Client: The target is a zinc-ribbon domain containing protein from Gammaproteobacteria.

Its sequence is: MNKVPLNRNEYSQESKRSVGHEFLAAYYEDIKYVCIKCDSEAVFLAQDQKQAYEVRKEYMWIERNLCYICWKQMRAIKAELYRVEREYCENKPKALSNKEFLTQWLGMLDLYPKFGKKANFARIDFVKKHLANNVR

The starting antibody Fv, numbered sequentially along each chain, is: VH: QITLKESGPTLVKPTQTLTLTCTFSGFSRSDPVHEDSWIRQPPGKALEWLASILPFNVKSYNPSLKSRLTVTKDTSKNQVVLTMTNMDPVDTATYYCARLGSNAEIYWGQGTLVTVSS VL: DIQMTQSPSSLSTSVGDRVTITCRASQDIRSYLAWYQQKPGKAPKLLIYDATSLQSGVASRFSGSGSGTDFTFTISSLQPEDVATYFCQQHSLDSWTFGQGTKLEIK

This is the structural model for those sequences.
């Protein structure tokens, strides 16, 4: 295990005000955690912690809960949800009359929350309604 | 340890469809998630990414080749399959499969040379 | 679309010298970068993963550093068997991108 020197002066102002800030060790060490999606063990490497907190100024107490692969998968689904929303907005009648489009959209809307994200119940209900209308 | 083996034809004719299979063996059941990718390298040229597949059939493709590529996964056989349509002599390359694990480690197959020639 | 710019394209130096190769990503890829060694007719051999982690069985003279957009690969003391082409590779999101390579030779 590599120890990576910690410089508290480089932290964000929000992190500096946190209760635990002054109790930090002199070094980062790897943090093991379990992915909430797939239950695999994951590691937040000491060097990555330094980059996140000192360079990118991320808040130091934000919890990591997805492994790298599940995080990549979540990001891909998020990007596709964004793309599908734009396609719908560009031609609503075409999107709403396309059963395959709506089915794929609903599948992604249902899958996304399994990565610890908030479900979009309004959009889920909207897509379900229009799928029912497309039975004919 | 994880080993990857590419298999398929070594010679195809122009316009034919190439189908390559990557077979994974020797891995532990303790690493249930990964990204599997196909990469090629024309002789003397740089590596070119073709396609990737993530869990639950989440796929991505090289945009310049997307219309010609399909990647699928058969978890019961521990296999990932690449299909590339309308092969041309410029597609002559060594084709590799690779696996990216949850710890960001990457495992490569030995590669298979595919020659596209009349 | 993430571009990887690797430099230098070739390098000729002496046994025992320190070798430095750089890669720059067109956007932030955090630590999701790997370094490879490739010899003619062989598959790429992974040397460094996750920007800084030495692959099991790889000599300690190889090292990687950097995060974000700027990455460096170092051979602390060049050995005759290190003659090869070296590549960086990113895998941060929905694509993999490879650097064009650095051909390393001994004077």
């Amino acid at each position: 295990m590599n120890k990576v020197p910690l410089n508290r002066n480089e932290y964000s102002q929000e992190s500096k005000r946190s209760v635990g800030h002054e109790f930090l060790a002199a070094y980062y060490e790897d943090i093991k955690y379990v992915c909430i999606k797939c239950d695999s063990e994951a590691v937040f490497l000491a060097q990555d912690q330094k980059q996140a907190y000192e360079v990118r100024k991320e808040y130091m107490w934000i919890e990591r809960n997805l492994c790298y692969i599940c995080w990549k998968q979540m990001r891909a689904i998020k990007a596709e949800l964004y793309r599908v929303e734009r396609e719908y907005c560009e031609n609503k009648p075409k999107a709403l009359s396309n059963k395959e489009f709506l089915t794929q959209w609903l599948g992604m809307l249902d899958l996304y929350p399994k990565f610890g994200k908030k479900a979009n119940f309004a959009r889920i209900d909207f897509v379900k309604k229009h799928l029912a209308n497309n039975v004919r | 340890q994880i080993t990857l083996k590419e298999s398929g034809p070594t010679l195809v004719k122009p316009t034919q469809t190439l189908t390559l299979t990557c077979t994974f063996s020797g891995f532990s059941r303790s690493d249930p998630v990964h990204e599997d990718s196909w990469i090629r390298q024309p002789p003397g040229k740089a590596l070119e990414w073709l396609a990737s597949i993530l869990p639950f059939n989440v796929k991505s493709y090289n945009p310049s080749l997307k219309s010609r590529l399909t990647v699928t996964k058969d978890t019961s056989k521990n296999q990932v399959v690449l299909t590339m349509t309308n092969m041309d002599p410029v597609d002559t390359a060594t084709y590799y499969c690779a696996r990216l694990g949850s710890n960001a480690e990457i495992y490569w197959g030995q590669g298979t040379l595919v020659t596209v020639s009349s | 679309d993430i571009q990887m710019t690797q430099s230098p394209s070739s390098l000729s130096t002496s046994v025992g010298d320190r070798v430095t190769i750089t890669c720059r990503a067109s956007q932030d890829i955090r630590s999701y970068l790997a370094w490879y060694q490739q010899k003619p007719g062989k598959a790429p051999k992974l040397l460094i993963y996750d920007a800084t982690s030495l692959q099991s069985g790889v000599a300690s003279r190889f090292s990687g550093s950097g995060s974000g957009t700027d990455f460096t690969f170092t051979i602390s003391s060049l050995q005759p068997e290190d003659v090869a082409t070296y590549f960086c590779q990113q895998h941060s999101l929905d694509s993999w991108t490879f650097g064009q390579g650095t051909k390393l030779e001994i004077k």

Consultant: All the structures and binding changes we discuss are computational predictions, not experimental observations.

Client: The first trial is light-chain Leu93→Tyr, in CDR-L3. What happens?

Consultant: Predicted binding is about the same. Both residues hydrogen-bond to target Lys72 through their backbone, which needs no particular side chain. The tyrosine also rests against target Arg75, without evident benefit, so Leu93 stays.

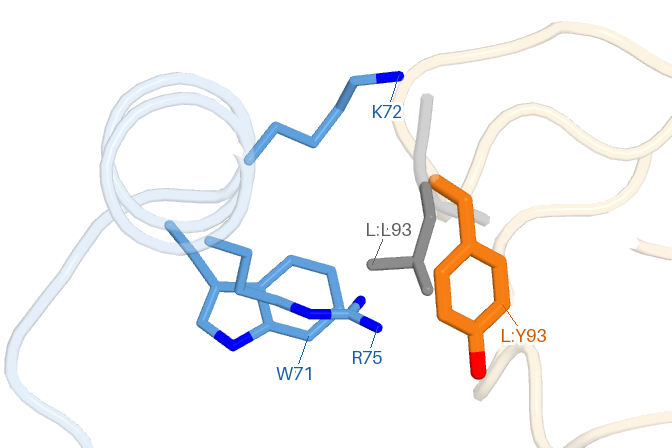
Light-chain Leu93→Tyr beside target Trp71, Lys72 and Arg75, with the old side chain gray, the new one orange and target residues blue. Dashes in these pictures mark polar contacts in a single prediction; the description keeps to bonds found in a majority of the models.

Client: What about light-chain Tyr32→Arg, in CDR-L1?

Consultant: Predicted binding is stronger, and this becomes the best design so far. Tyrosine lies against target Tyr68 and Trp71, whereas arginine keeps only Tyr68. A positive side chain can pair favorably with an aromatic ring, which may help here, but the contacts alone do not explain the gain.

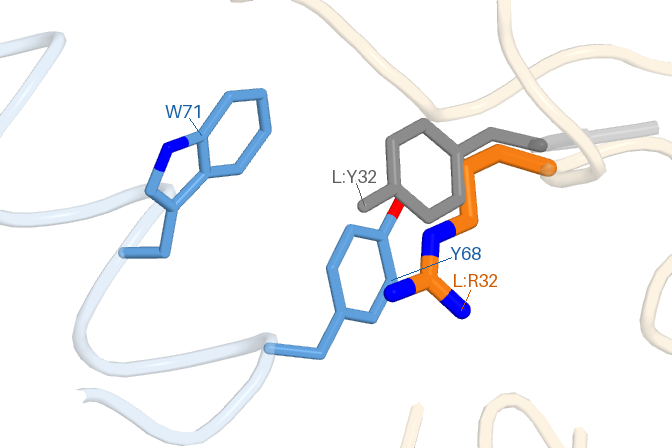
Light-chain Tyr32→Arg with target Tyr68 and Trp71.

Client: With Arg32 in place, how does light-chain His91→Leu in CDR-L3 fare?

Consultant: It weakens predicted binding, so His91 stays. Histidine packs against target Tyr68 and hydrogen-bonds to it, while its backbone bonds to target Tyr68 and Lys72. Leucine only grazes those residues. Its side chain cannot form hydrogen bonds, and losing this polar network is the likely cost.

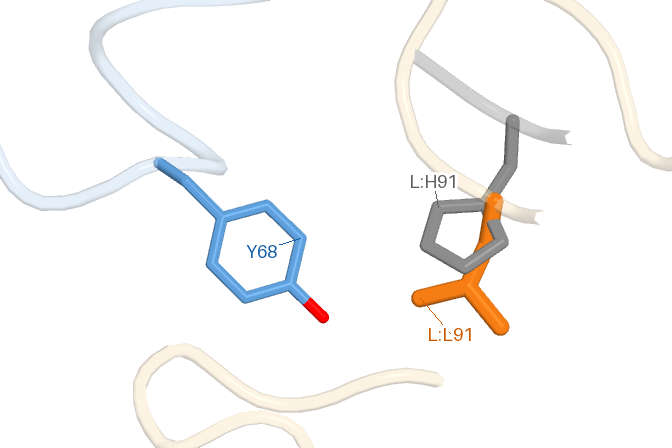
Light-chain His91→Leu with target Tyr68.

Client: And heavy-chain Ser102→Thr, in CDR-H3?

Consultant: There is no appreciable change in predicted binding. In this design, serine just brushes target Cys67, Tyr68 and Ile69. Threonine, with its extra methyl group, sits more closely against Cys67 and Ile69. The small addition seems tolerated, but it is not carried forward.

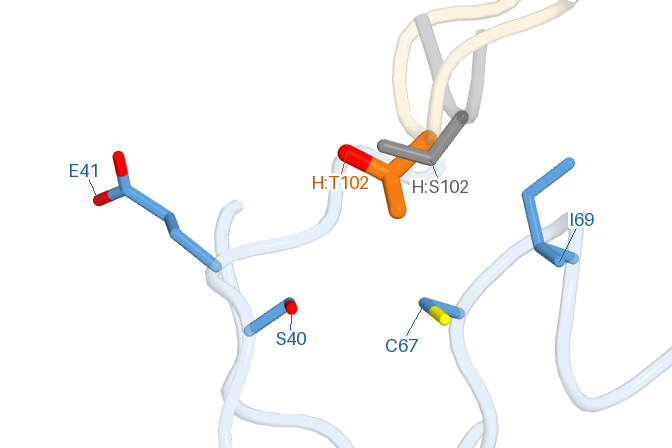
Heavy-chain Ser102→Thr near target Ser40, Glu41, Cys67 and Ile69.

Client: What does heavy-chain Leu54→Phe do in CDR-H2?

Consultant: It gives stronger predicted binding and joins the best design so far. Leucine contacts target Lys72, while the broader phenylalanine ring spans Lys72 and Gln73. Nearby, heavy-chain Phe56 gains contact with target Lys37 and a backbone hydrogen bond to Gln73, and heavy-chain Val58 also meets Gln73. The ring may help seat the whole loop against this target helix.

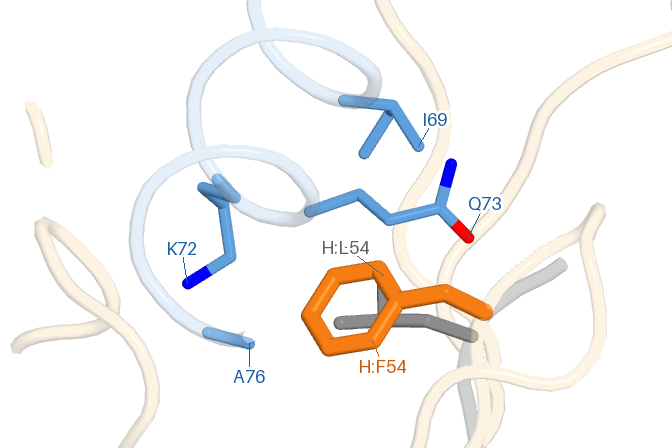
Heavy-chain Leu54→Phe with target Ile69, Lys72, Gln73 and Ala76.

Client: How about light-chain Ser31→His, in CDR-L1?

Consultant: Predicted binding holds level, and Ser31 remains. Serine hardly reaches target Asp48 here, whereas histidine hydrogen-bonds to it. A new hydrogen bond often just replaces one made with water, which could be why it adds nothing.

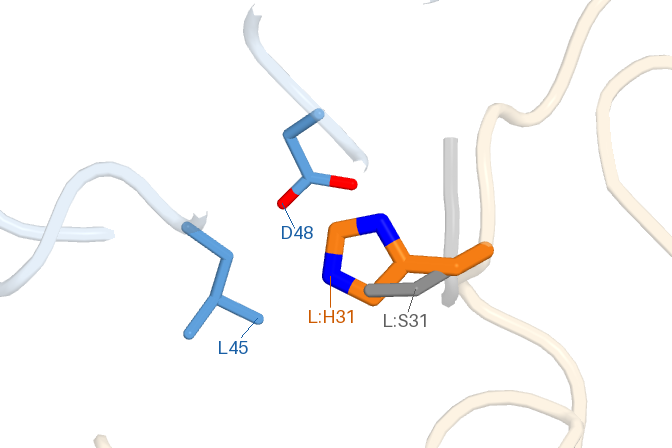
Light-chain Ser31→His with target Leu45 and Asp48.

Client: Back in CDR-H3, what comes of heavy-chain Ser102→Tyr?

Consultant: Predicted binding is weaker, so serine is retained. Both residues only skim target Tyr68 and Ile69, and tyrosine adds a faint contact with target Glu41. Elsewhere, heavy-chain Phe56 loses its hold on target Gln73, while heavy-chain Pro55 trades packing against Ile69 for a backbone bond to Gln73. The bulky ring may disturb CDR-H2 without finding a good fit itself.

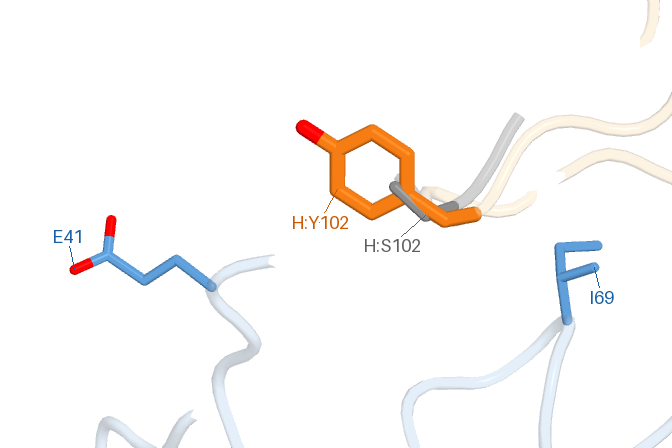
Heavy-chain Ser102→Tyr with target Glu41 and Ile69.

Client: The next trial pairs heavy-chain Val33→Leu in CDR-H1 with light-chain Asp28→Glu in CDR-L1. What is the result?

Consultant: Together they leave predicted binding essentially unchanged, and neither is kept. Leucine covers target Cys38 and Ile69 as valine does, and glutamate preserves aspartate's packing and salt bridge with target Arg56. Each substitution lengthens a side chain while conserving its chemistry and partners.

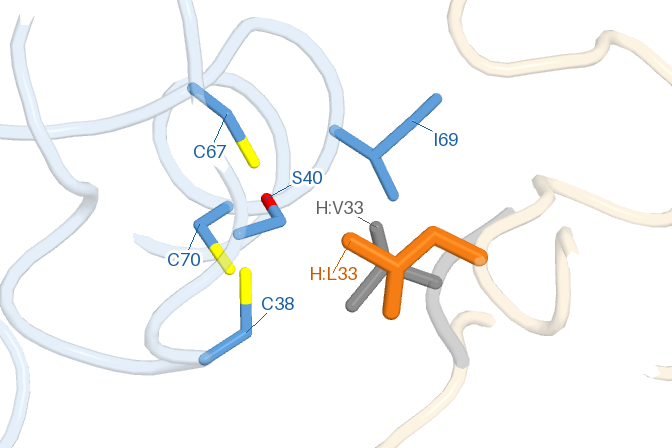
Heavy-chain Val33→Leu among target Cys38, Ser40, Cys67, Ile69 and Cys70.

Client: What about heavy-chain Gly101→Tyr in CDR-H3 together with light-chain Arg30→Tyr in CDR-L1?

Consultant: Predicted binding is stronger, and both enter the best design so far. Light-chain Arg30 puts a positive charge near target Arg56 and Arg64. Tyrosine removes that repulsion, packs against target Asp48, Gln51, Ala52 and Arg56, and hydrogen-bonds to Arg56 and Glu58. Heavy-chain position 101 has only glancing contact with target Tyr68 and Ile69, before and after. This suggests Tyr30 matters more, but heavy-chain contacts in CDR-H1 and CDR-H2 also shift, and the paired trial cannot assign the credit.

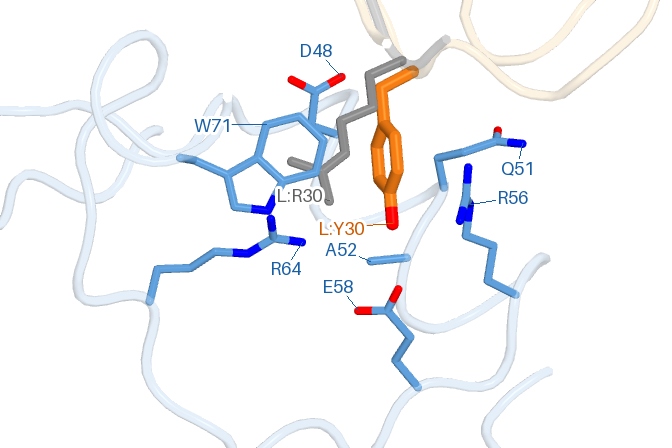
Light-chain Arg30→Tyr with target residues including Asp48, Gln51, Arg56, Glu58 and Arg64.

Client: On that design, what does light-chain Asp50→Asn in CDR-L2 do?

Consultant: It makes little difference to predicted binding, so Asp50 stays. Either residue leans on target Leu45, and light-chain Ser31 picks up contact with target Gln47. The two side chains are similar in shape, so the negative charge appears dispensable.

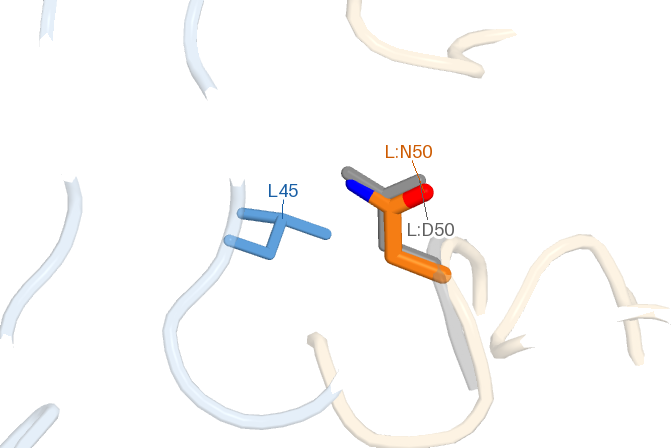
Light-chain Asp50→Asn with target Leu45.

Client: And heavy-chain Leu100→Ile, in CDR-H3?

Consultant: Predicted binding is far weaker, and Leu100 is retained. Leucine packs against target Ile69, while isoleucine meets target Tyr68 instead, and light-chain Ser92 loses its backbone hydrogen bond to Tyr68. Isoleucine is the same size but branches closer to the backbone, so this spot probably depends on shape as well as hydrophobicity.

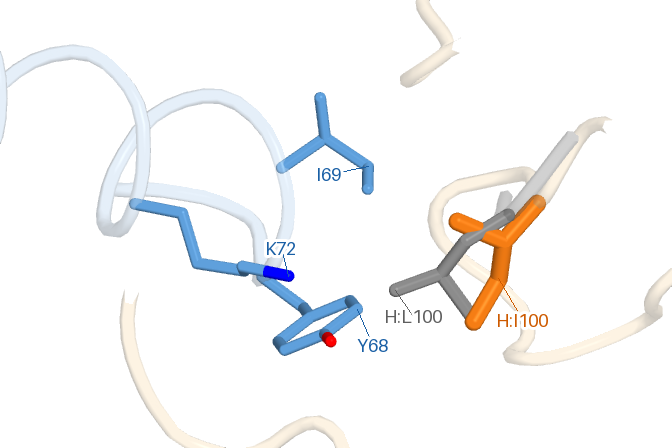
Heavy-chain Leu100→Ile with target Tyr68, Ile69 and Lys72.

Client: How does heavy-chain Val33→Arg in CDR-H1 turn out?

Consultant: It is predicted to bind more weakly, so valine stays. Valine now sits against target Cys38, Ile69 and Cys70. Arginine keeps Cys38 and reaches target Ser40 but gives up the others, and heavy-chain Phe54 also loses Ile69. Since leucine is tolerated in the earlier pair, this patch seems to prefer a nonpolar side chain to a long, charged one.

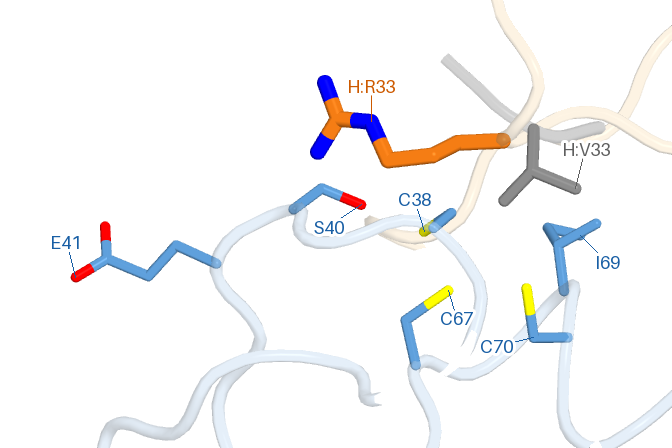
Heavy-chain Val33→Arg with target residues including Cys38, Ser40, Ile69 and Cys70.

Client: What happens with heavy-chain Ser102→Asp?

Consultant: Predicted binding becomes much weaker, and the substitution is dropped. In the best design so far, this CDR-H3 serine nestles against target Cys67 and Tyr68 and hydrogen-bonds to the backbone of Tyr68 and Ile69. Aspartate makes no lasting contact, and light-chain His91 loses a hydrogen bond to Tyr68. A carboxylate is costly to take out of water and may not fit where the small hydroxyl does.

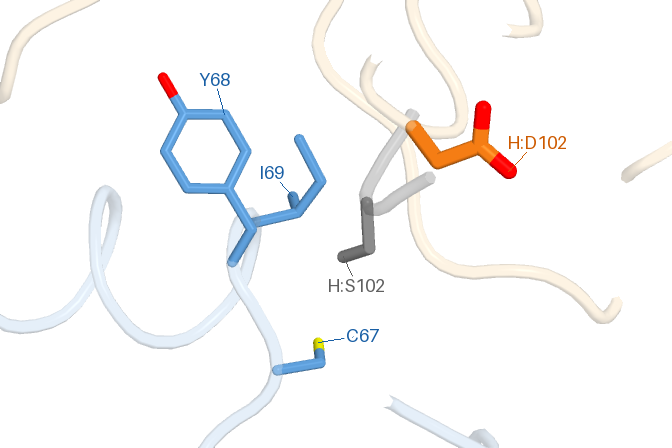
Heavy-chain Ser102→Asp with target Cys67, Tyr68 and Ile69.

Client: And light-chain His91→Asp, in CDR-L3?

Consultant: Predicted binding is comparable, so His91 remains. Aspartate keeps the backbone hydrogen bond to target Tyr68 and loses histidine's other interactions, but forms a salt bridge with target Lys72. Light-chain Asp94 also gains one with target Arg75. These charge pairs plausibly offset the losses, something leucine at position 91 does not offer.

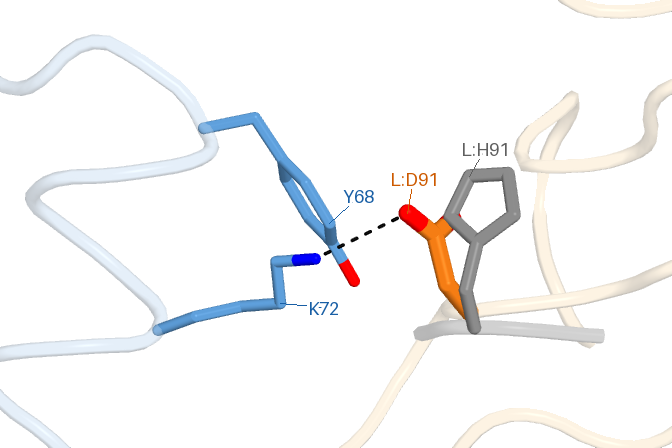
Light-chain His91→Asp with target Tyr68 and Lys72.

Client: What about heavy-chain Ser102→Arg in CDR-H3 with light-chain Asp50→Glu in CDR-L2?

Consultant: The pair weakens predicted binding, and neither is adopted. Arginine touches target Cys67 and Ile69 and hydrogen-bonds to target Ser40, but lacks serine's bonds to the target backbone. Glutamate still contacts target Leu45 but brings its negative charge close to target Asp48. Light-chain Ser92 also loses its backbone bond to target Tyr68. Either substitution, or both, could be responsible.

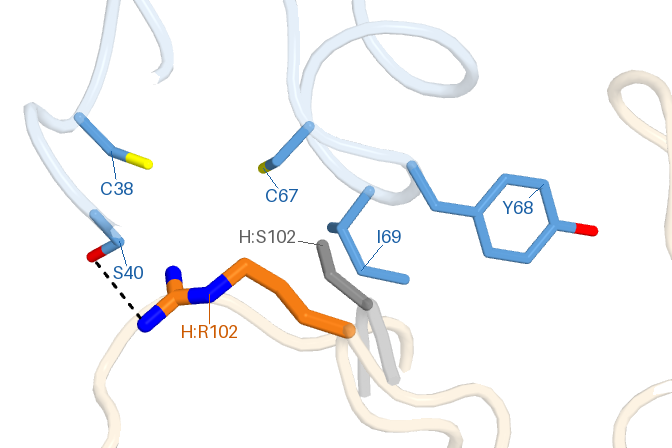
Heavy-chain Ser102→Arg with target Cys38, Ser40, Cys67, Tyr68 and Ile69.

Client: Which design is best overall?

Consultant: The one combining light-chain Arg30→Tyr and Tyr32→Arg with heavy-chain Leu54→Phe and Gly101→Tyr. Its predicted binding is far stronger than the starting design's, and its interface is modelled with confidence.

Its sequence is: VH: QITLKESGPTLVKPTQTLTLTCTFSGFSRSDPVHEDSWIRQPPGKALEWLASIFPFNVKSYNPSLKSRLTVTKDTSKNQVVLTMTNMDPVDTATYYCARLYSNAEIYWGQGTLVTVSS VL: DIQMTQSPSSLSTSVGDRVTITCRASQDIYSRLAWYQQKPGKAPKLLIYDATSLQSGVASRFSGSGSGTDFTFTISSLQPEDVATYFCQQHSLDSWTFGQGTKLEIK

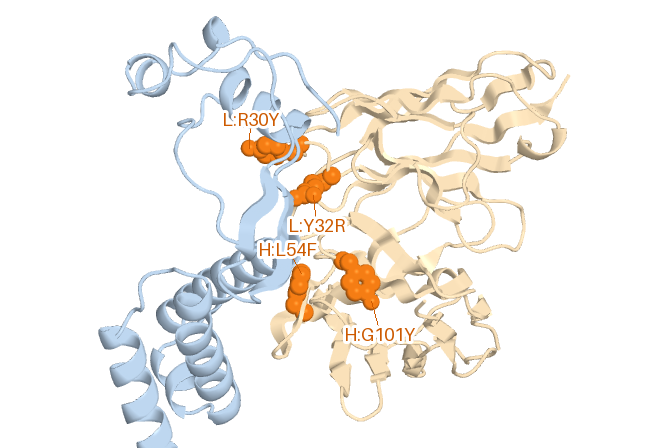
The whole final complex, with the target pale blue, the binder pale orange and side chains that differ from the start as orange spheres.

Client: So what does this target want from a binder?

Consultant: The predictions favor a close fit around the target helix bearing Tyr68, Ile69, Lys72 and Gln73. On the heavy chain, that means a nonpolar residue at 33, phenylalanine at 54, leucine at 100 and a small hydroxyl side chain at 102. Heavy-chain Glu35 forms a salt bridge with target Lys72, though no trial tests it.

On the light chain, they favor arginine over tyrosine at 32, and a polar residue at 91 that engages target Tyr68 and Lys72. Near target Arg56, an acidic residue at light-chain 28 and tyrosine at 30 fit well, although Tyr30 is only assessed together with heavy-chain Tyr101.

The predictions argue against isoleucine at heavy-chain 100, bulk or charge at heavy-chain 102, arginine at heavy-chain 33 and leucine at light-chain 91. Like charges beside target Arg56 or Asp48 are probably best avoided too. Extra contacts alone often leave predicted binding unchanged, so judge a substitution also by what it displaces.